Target sequence: MMDGVEGGTAMYGGLETVQYVRTHHQHLCRENQCTSALVKHIKAPLHLVWSLVRRFDQPQKYKPFVSRCTVIGDPEIGSLREVNVKSGLPATTSTERLELLDDEEHILGIKIIGGDHRLKNYSSILTVHPEIIEGRAGTMVIESFVVDVPQGNTKDETCYFVEALIRCNLKSLADVSERLASQDITQ

Starting binder sequence: MRRRRLLVFYDEDFDTQTYNWVDDDDDEDDDSIIRRREEYKEMMREASGNGEDALAFLLALFLLKR

Predicted structure:
Amino acid sequence: MMDGVEGGTAMYGGLETVQYVRTHHQHLCRENQCTSALVKHIKAPLHLVWSLVRRFDQPQKYKPFVSRCTVIGDPEIGSLREVNVKSGLPATTSTERLELLDDEEHILGIKIIGGDHRLKNYSSILTVHPEIIEGRAGTMVIESFVVDVPQGNTKDETCYFVEALIRCNLKSLADVSERLASQDITQ
Amino acid sequence: MRRRRLLVFYDEDFDTQTYNWVDDDDDEDDDSIIRRREEYKEMMREASGNGEDALAFLLALFLLKR
Repeated sequence: MMDGVEGGTAMYGGLETVQYVRTHHQHLCRENQCTSALVKHIKAPLHLVWSLVRRFDQPQKYKPFVSRCTVIGDPEIGSLREVNVKSGLPATTSTERLELLDDEEHILGIKIIGGDHRLKNYSSILTVHPEIIEGRAGTMVIESFVVDVPQGNTKDETCYFVEALIRCNLKSLADVSERLASQDITQ
Repeated sequence: MRRRRLLVFYDEDFDTQTYNWVDDDDDEDDDSIIRRREEYKEMMREASGNGEDALAFLLALFLLKR
């Protein structure tokens, strides 16, 4: 049976994924900003993946460049997390606000409001979706962002480099969650 | 007039898809955009040296400082 692949440069994910990205992952993007969305397919059930993503207070559980995280106040909409970046990197801290946490629809929204990095006016949305991968429960993760283009950079440079950071985070999310799923399967 | 289309790119190193909004009115064609992204990818690989993902992240931040 011929697999119906999307035309042009369209890749895995089908037309439903493209439509979901257009509808739910399109950020208002001003002239001095850039925006993009990334998709990762993870061979772990949704509840394991979401259990890592939803912990606003513990991003280090999957984000490879985070050494520790301190939450100011109770974790709720509007809460701030102070993220400490691992040593040897050109940034040391990031202050980030929880904008949206929907455990029913599996939506996480975050805004970066401070830190000694160059990501200004950064907002992101992350959603997870159940799927079947090779006959087993899996998860499609979509993470999108909008951010200012720093003075002296192009939109392409800025988008590509933020995408690279997200790729690292999503790869680590996959590694951790798939390891957890593998441990469960042996039971 | 701002009409946009989505271009989808696949990164084989990370097994991820990237969706970018591109203006239809832009003079730049898709092949040019694809070529530039491949150049960035190669630059990141070369800057990483022996393949540390942390070094690629550091160099991404460095390029933003230019």

The target is PYL9, a plant receptor for the hormone abscisic acid. The binder is a 66-residue minibinder with two strands followed by two helices. All binding outcomes here were inferred from computed structures; nothing was measured.

The site has three parts. The binder's second strand lies along the target strand Thr35 to Lys40, pairing backbone to backbone. Its first helix faces the target helix from Lys155 to Lys171, which carries acidic Asp156, Glu157 and Glu163 as well as basic Arg167. Its second helix and C-terminal tail face target loops containing Phe65, Leu89, Pro90 and the stretch from Gly115 to Leu119. Each trial changed the running best, meaning the best-ranked design up to that point.

## Trial 1: Phe14 to Tyr, Phe57 to Trp

Following Phe14 to Tyr and Phe57 to Trp, binding to the target was predicted to be about unaltered, and the running best stayed as it was. Residue 14, in the loop before the second strand, kept all its contacts: a backbone hydrogen bond to target Lys40 and packing on target Arg167, Cys168 and Lys171. On the second helix, Phe57 had packed on target Phe65, Leu89 and Leu165, whereas Trp57 held no steady contact. The pose shifted, and Leu55 gained packing on target Phe65, which may have offset part of that loss.

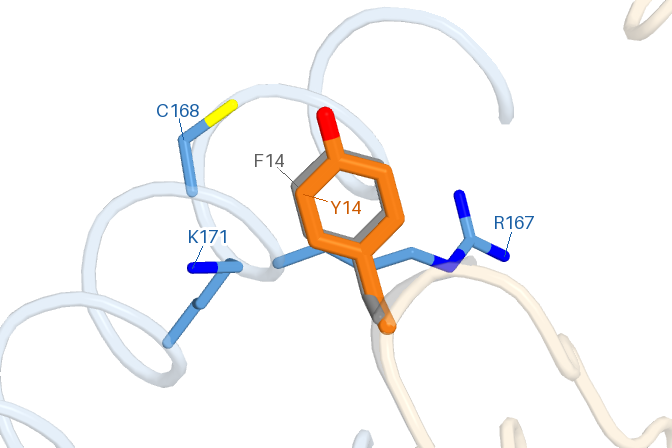
Close-up of Phe14 to Tyr, with the old side chain gray, the new one orange and target residues Arg167, Cys168 and Lys171 blue. Here and below, any dashes link polar atoms that lie close in one sampled model; only those that persist from model to model count as bonds in the text.

## Trial 2: Tyr19 to Thr, Arg37 to Lys

What happened to binding with Tyr19 to Thr and Arg37 to Lys was that it was predicted to go down, by a large margin; neither substitution was kept. Tyr19, on the second strand, had packed on target Val18, Val21, Ala37 and Val39. Arg37, on the first helix, had formed a salt bridge with target Glu163. The variant gave no reliable pose, so its new contacts can't be read. Threonine is much smaller than tyrosine, so lost packing is a plausible cause, but the lysine change was not tested separately.

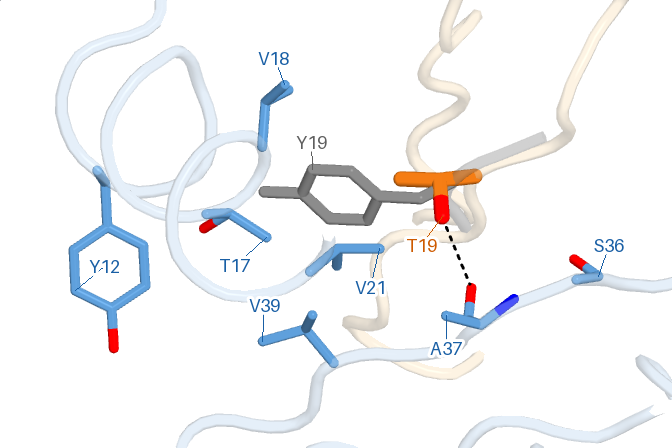
Close-up of Tyr19 to Thr, with target residues Tyr12, Thr17, Val18, Val21, Ser36, Ala37 and Val39.

## Trial 3: Asn20 to Tyr, Ala60 to Phe

Note on Asn20 to Tyr and Ala60 to Phe: binding was predicted to go up, and both substitutions were carried forward. On the second strand, Asn20 had hydrogen-bonded to target Ser36 and Glu163. Tyr20 instead packed on target Asp156 and Cys159, and its side chain hydrogen-bonded to the backbone of Asp156. The larger aromatic surface probably helped. Ala60, on the second helix, had packed on target Phe161, while Phe60 showed no steady contact in this model. The pose also shifted, so the gain can't be assigned to either substitution.

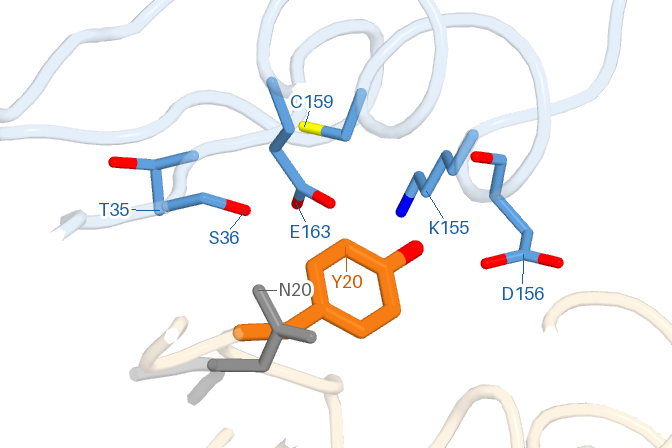
Close-up of Asn20 to Tyr, with target residues Thr35, Ser36, Lys155, Asp156, Cys159 and Glu163.

## Trial 4: Phe14 to Tyr, Ala56 to Leu

The complex between the target and the Phe14 to Tyr, Ala56 to Leu variant was predicted to bind about as tightly as the running best, which was retained. Tyr14 again reproduced every contact of Phe14. Ala56, on the second helix, had only grazed target Leu89, and Leu56 found no steady partner, so the added bulk appears to have gone unused. Nearby, Phe62 lost its packing on target Glu157.

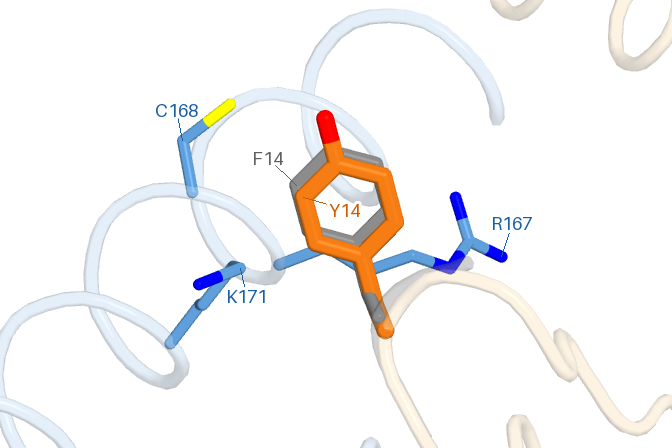
Close-up of Phe14 to Tyr, with target residues Arg167, Cys168 and Lys171.

## Trial 5: Phe14 to Tyr, Trp21 to Tyr

With Phe14 to Tyr and Trp21 to Tyr, the affinity of the binder for the target was predicted to stay about where it was, so the running best stood. Trp21, at the end of the second strand, had packed on target Val21, Gln26, Thr35 and Ser36. Tyr21 packed only on Thr35, but kept the backbone pairing with that residue. The retained aromatic ring and pairing may have been enough. Residue 14 once more held its contacts.

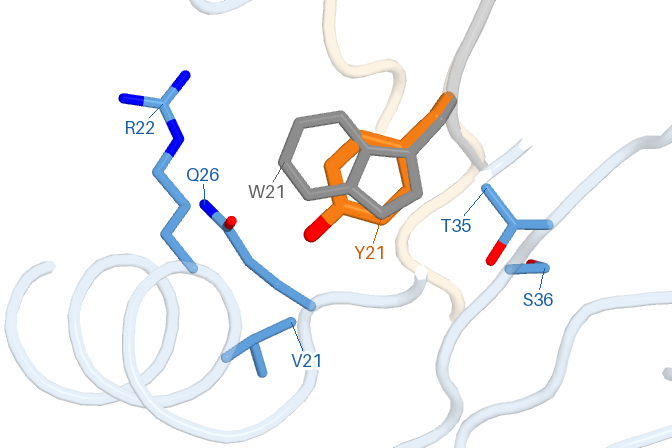
Close-up of Trp21 to Tyr, with target residues Val21, Arg22, Gln26, Thr35 and Ser36.

## Trial 6: Arg36 to His, Arg37 to His

Following Arg36 to His and Arg37 to His, binding to the target was predicted to be strongly reduced, and the variant was dropped. Both arginines sit on the first helix, facing acidic target residues. Arg36 had a salt bridge with target Asp156; His36 kept a hydrogen bond and packing there. Arg37 had a salt bridge with target Glu163 and packed on Tyr160; His37 made only slight contact with Tyr160 and Arg167. Histidine is mostly uncharged at neutral pH, so weaker charge pairing is the likely reason.

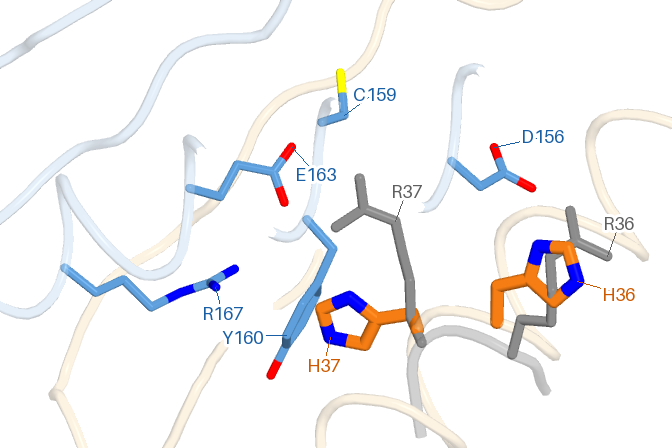
Close-up of Arg36 to His and Arg37 to His, with target residues Asp156, Cys159, Tyr160, Glu163 and Arg167.

## Trial 7: Phe14 to Tyr, Asp53 to Met

What happened to binding with Phe14 to Tyr and Asp53 to Met was that it was predicted to go up, and both substitutions joined the running best. Tyr14 matched the contacts of Phe14, as before. Asp53, near the start of the second helix, had no steady target contact, whereas Met53 packed on target Leu89. A nonpolar side chain suits that leucine better than a charged one, which makes Met53 the likelier source of the gain, though it was never tried alone.

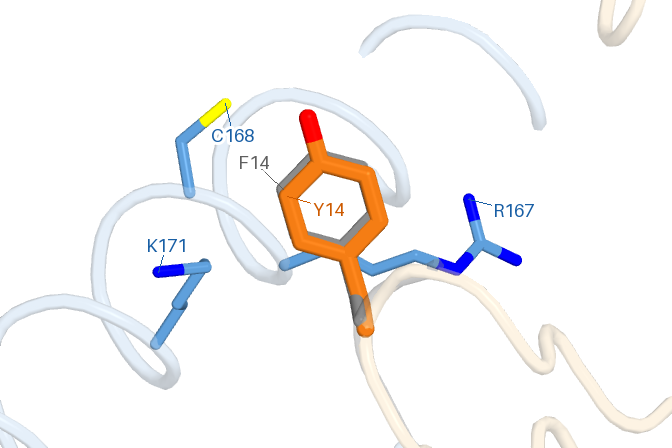
Close-up of Phe14 to Tyr, with target residues Arg167, Cys168 and Lys171.

## Trial 8: Phe57 to Arg, Leu64 to Ala

Note on Phe57 to Arg and Leu64 to Ala: binding was predicted to go up, and both substitutions were carried forward. Phe57 had packed on target Leu89 and Pro90, which Arg57 only grazed. In the C-terminal tail, Leu64 had packed on target Pro90, Ala91 and His117; Ala64 kept the first two. Elsewhere, Lys65 gained backbone pairing with target Asp116, and Met44 gained packing on Ala164. The two substituted residues themselves lost contact, so their own contacts don't explain the improvement.

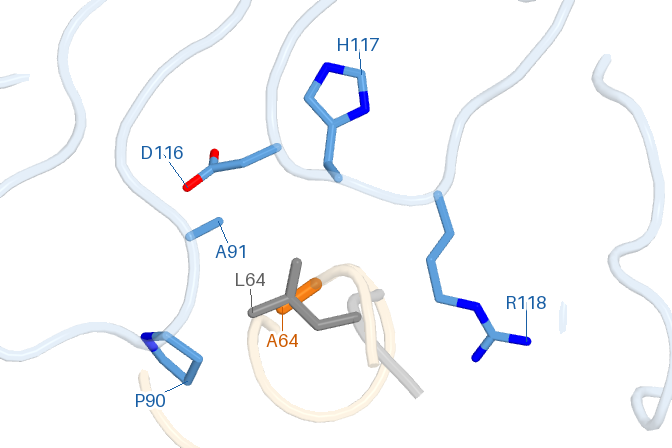
Close-up of Leu64 to Ala, with target residues Pro90, Ala91, Asp116, His117 and Arg118.

## Trial 9: Ile33 to Phe, Lys65 to Arg

The complex between the target and the Ile33 to Phe, Lys65 to Arg variant was predicted to bind far less tightly than the running best, which was unchanged. Ile33, at the start of the first helix, had scarcely met target Asp156, and Phe33 had no steady contact. In the tail, Lys65 had paired through its backbone with target Asp116. Arg65 lost that pairing and sat near target Lys120, where like charges may repel. Tyr20 also lost its contacts with target Asp156. These changes seem modest for so large a drop.

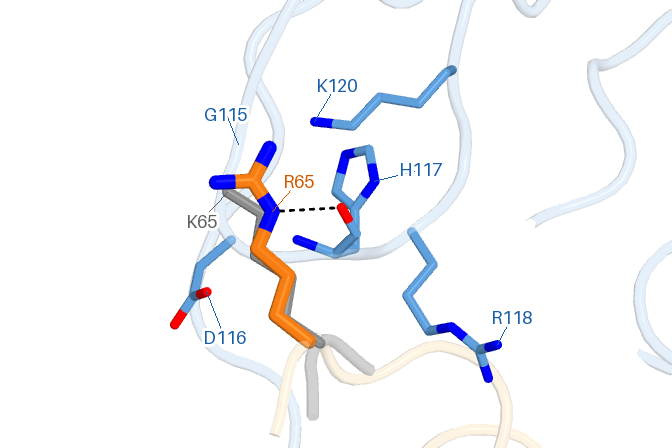
Close-up of Lys65 to Arg, with target residues Gly115, Asp116, His117, Arg118 and Lys120.

## Trial 10: Trp21 to Tyr, Leu61 to Ser

With Trp21 to Tyr and Leu61 to Ser, the affinity of the binder for the target was predicted to stay about where it was, and neither substitution was adopted. Tyr21 gave up packing on target Arg22 and Gln26 but kept Thr35, including the backbone pairing. On the second helix, Leu61 had packed on target Pro90, and the smaller, polar Ser61 hardly reached it. That single contact was apparently dispensable.

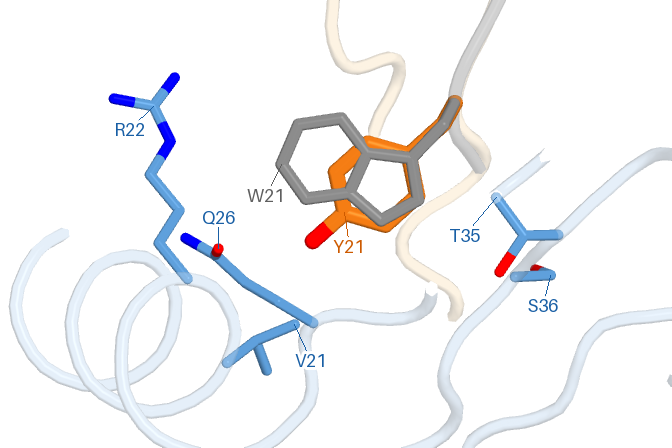
Close-up of Trp21 to Tyr, with target residues Val21, Arg22, Gln26, Thr35 and Ser36.

## Trial 11: Tyr40 to Val, Lys65 to Asn

Following Tyr40 to Val and Lys65 to Asn, binding to the target was predicted to be reduced, and the running best was kept. Tyr40, on the first helix, had packed on target Glu157, Tyr160 and Phe161; Val40 lost Phe161. Asn65 hydrogen-bonded to target Asp116 but lost the backbone pairing there. Valine's smaller, nonaromatic side chain may have cost packing, but the two effects can't be separated.

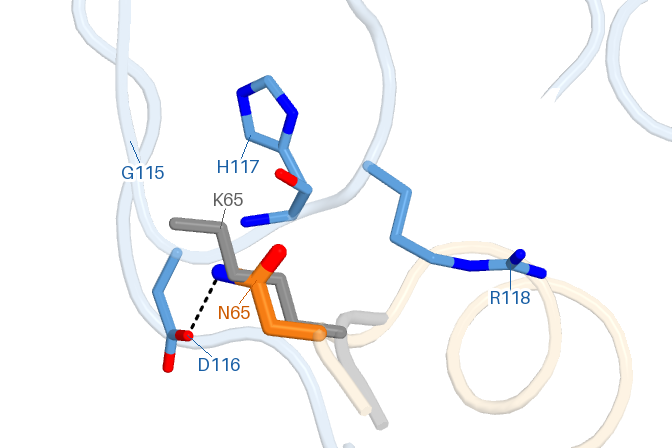
Close-up of Lys65 to Asn, with target residues Gly115, Asp116, His117 and Arg118.

## Trial 12: Asp15 to Asn, Ala64 to Ser

What happened to binding with Asp15 to Asn and Ala64 to Ser was that it was predicted to stay about put, leaving the running best in place. At the start of the second strand, both Asp15 and Asn15 made only marginal contact with target Val39 and Lys40. Ser64 kept packing on target Pro90 but lost Ala91. Both changes were small in size, and little else moved.

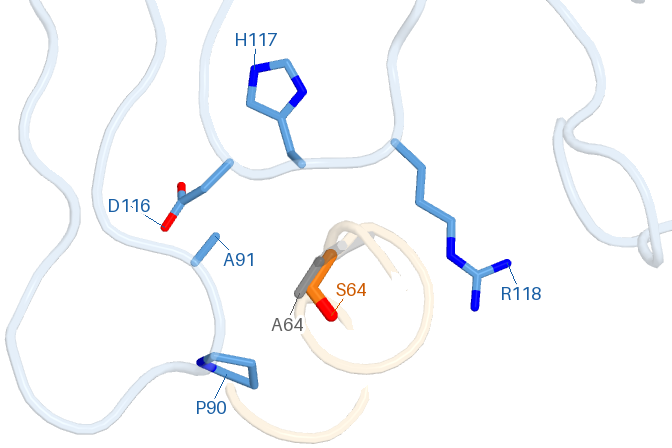
Close-up of Ala64 to Ser, with target residues Pro90, Ala91, Asp116, His117 and Arg118.

## Trial 13: Thr18 to Trp, Trp21 to Thr

Note on Thr18 to Trp and Trp21 to Thr: binding was predicted to go down sharply, and the variant was set aside. Thr18, on the second strand, had packed on target Glu163 and hydrogen-bonded to Arg167; Trp18 packed on target Leu38 instead. Thr21 lost the backbone pairing with target Thr35 and nearly all packing. Asp11 also lost its salt bridge with target Arg167. Bulky Trp18 may have displaced these polar contacts, though Thr21 could be equally responsible.

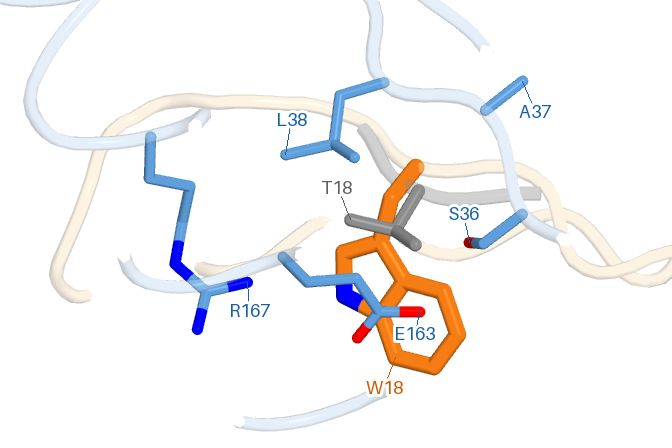
Close-up of Thr18 to Trp, with target residues Ser36, Ala37, Leu38, Glu163 and Arg167.

## Trial 14: Gln17 to Thr, Tyr40 to Phe

The complex between the target and the Gln17 to Thr, Tyr40 to Phe variant was predicted to bind about as tightly as the running best, which stayed in place. Residue 17, on the second strand, kept its backbone pairing with target Val39. Phe40 packed on target Glu157, Tyr160 and Phe161 just as Tyr40 had, which suggests that the ring matters more here than the hydroxyl.

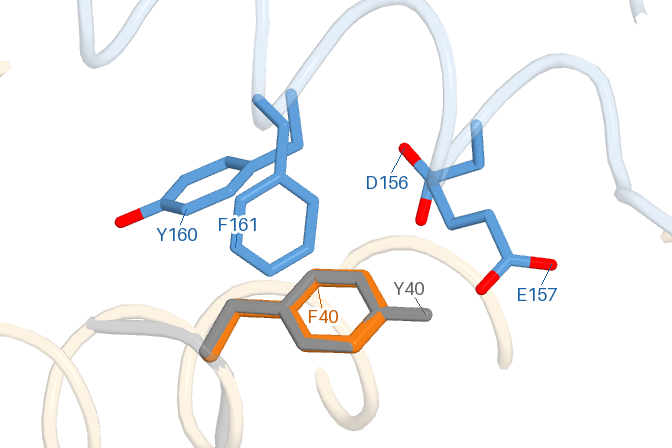
Close-up of Tyr40 to Phe, with target residues Asp156, Glu157, Tyr160 and Phe161.

## Trial 15: Glu28 to Gln, Ala64 to Lys

With Glu28 to Gln and Ala64 to Lys, the affinity of the binder for the target was predicted to stay about where it was, so neither was carried forward. Glu28, in the loop between the second strand and first helix, had sat near target Asp156, a like charge that neutral Gln28 removed. Lys64 gained a salt bridge with target Asp116. Against these apparent benefits, Leu63 lost packing on target Leu165, and Tyr40 exchanged Phe161 for Asp156.

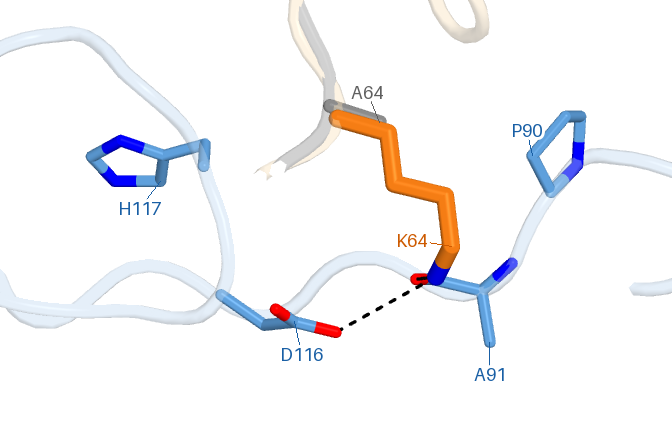
Close-up of Ala64 to Lys, with target residues Pro90, Ala91, Asp116 and His117.

## Trial 16: Gln17 to Leu, Tyr20 to Phe

Following Gln17 to Leu and Tyr20 to Phe, binding to the target was predicted to be about unaltered, and the running best held. Leu17 preserved the backbone pairing with target Val39. Phe20 lost the side-chain hydrogen bonds to the backbone of target Lys155 and Asp156, yet still packed on Asp156 and Cys159. The ring's packing appears to count for more than those hydrogen bonds.

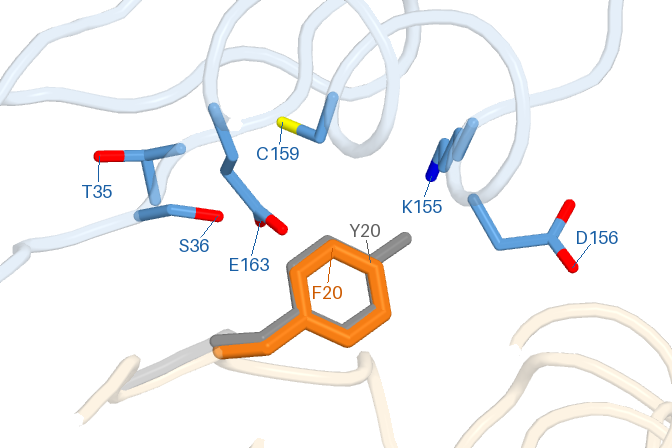
Close-up of Tyr20 to Phe, with target residues Thr35, Ser36, Lys155, Asp156, Cys159 and Glu163.

## The overall best

The overall best was the design from trial 8, predicted to bind far more tightly than the start. It carries Phe14 to Tyr, Asn20 to Tyr, Asp53 to Met, Phe57 to Arg, Ala60 to Phe and Leu64 to Ala: MRRRRLLVFYDEDYDTQTYYWVDDDDDEDDDSIIRRREEYKEMMREASGNGEMALARLLFLFLAKR

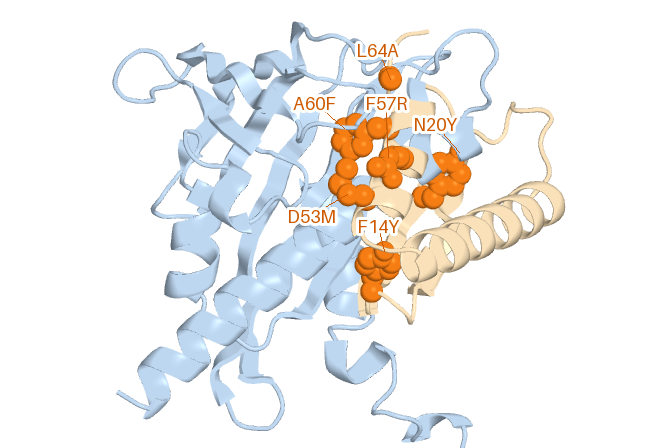
The whole final complex, with the target pale blue, the binder pale orange and the side chains that differ from the start shown as orange spheres.

## What this target wants from a binder

The predictions favor a second strand that pairs with target residues Thr35 to Val39 and presents aromatic side chains at 19, 20 and 21. At 20, Tyr and Phe ranked alike; at 21, Trp and Tyr did. Threonine at 19 or 21 accompanied large losses, each time beside another substitution. Position 18 seems to want a small polar residue near target Glu163 and Arg167, while 17 tolerated Gln, Thr and Leu because its contact runs through the backbone.

On the first helix, the predictions favor arginine at 36 and 37, facing target Asp156 and Glu163. Histidine at both positions ranked far worse, as did lysine at 37 alongside the Tyr19 change. An aromatic residue at 40 looks preferable to valine.

On the second helix, nonpolar Met53 and Phe60 suit the surface around target Leu89; in the final model Phe60 also packs on target Phe65 and Pro90. Position 57 needs no aromatic residue, and 64 accepted Ala, Ser or Lys. Lysine is the safer choice at 65, since both replacements came with losses, though never alone. The main things to avoid are weakening the positive charge facing the acidic helix residues and trading strand aromatics for small side chains.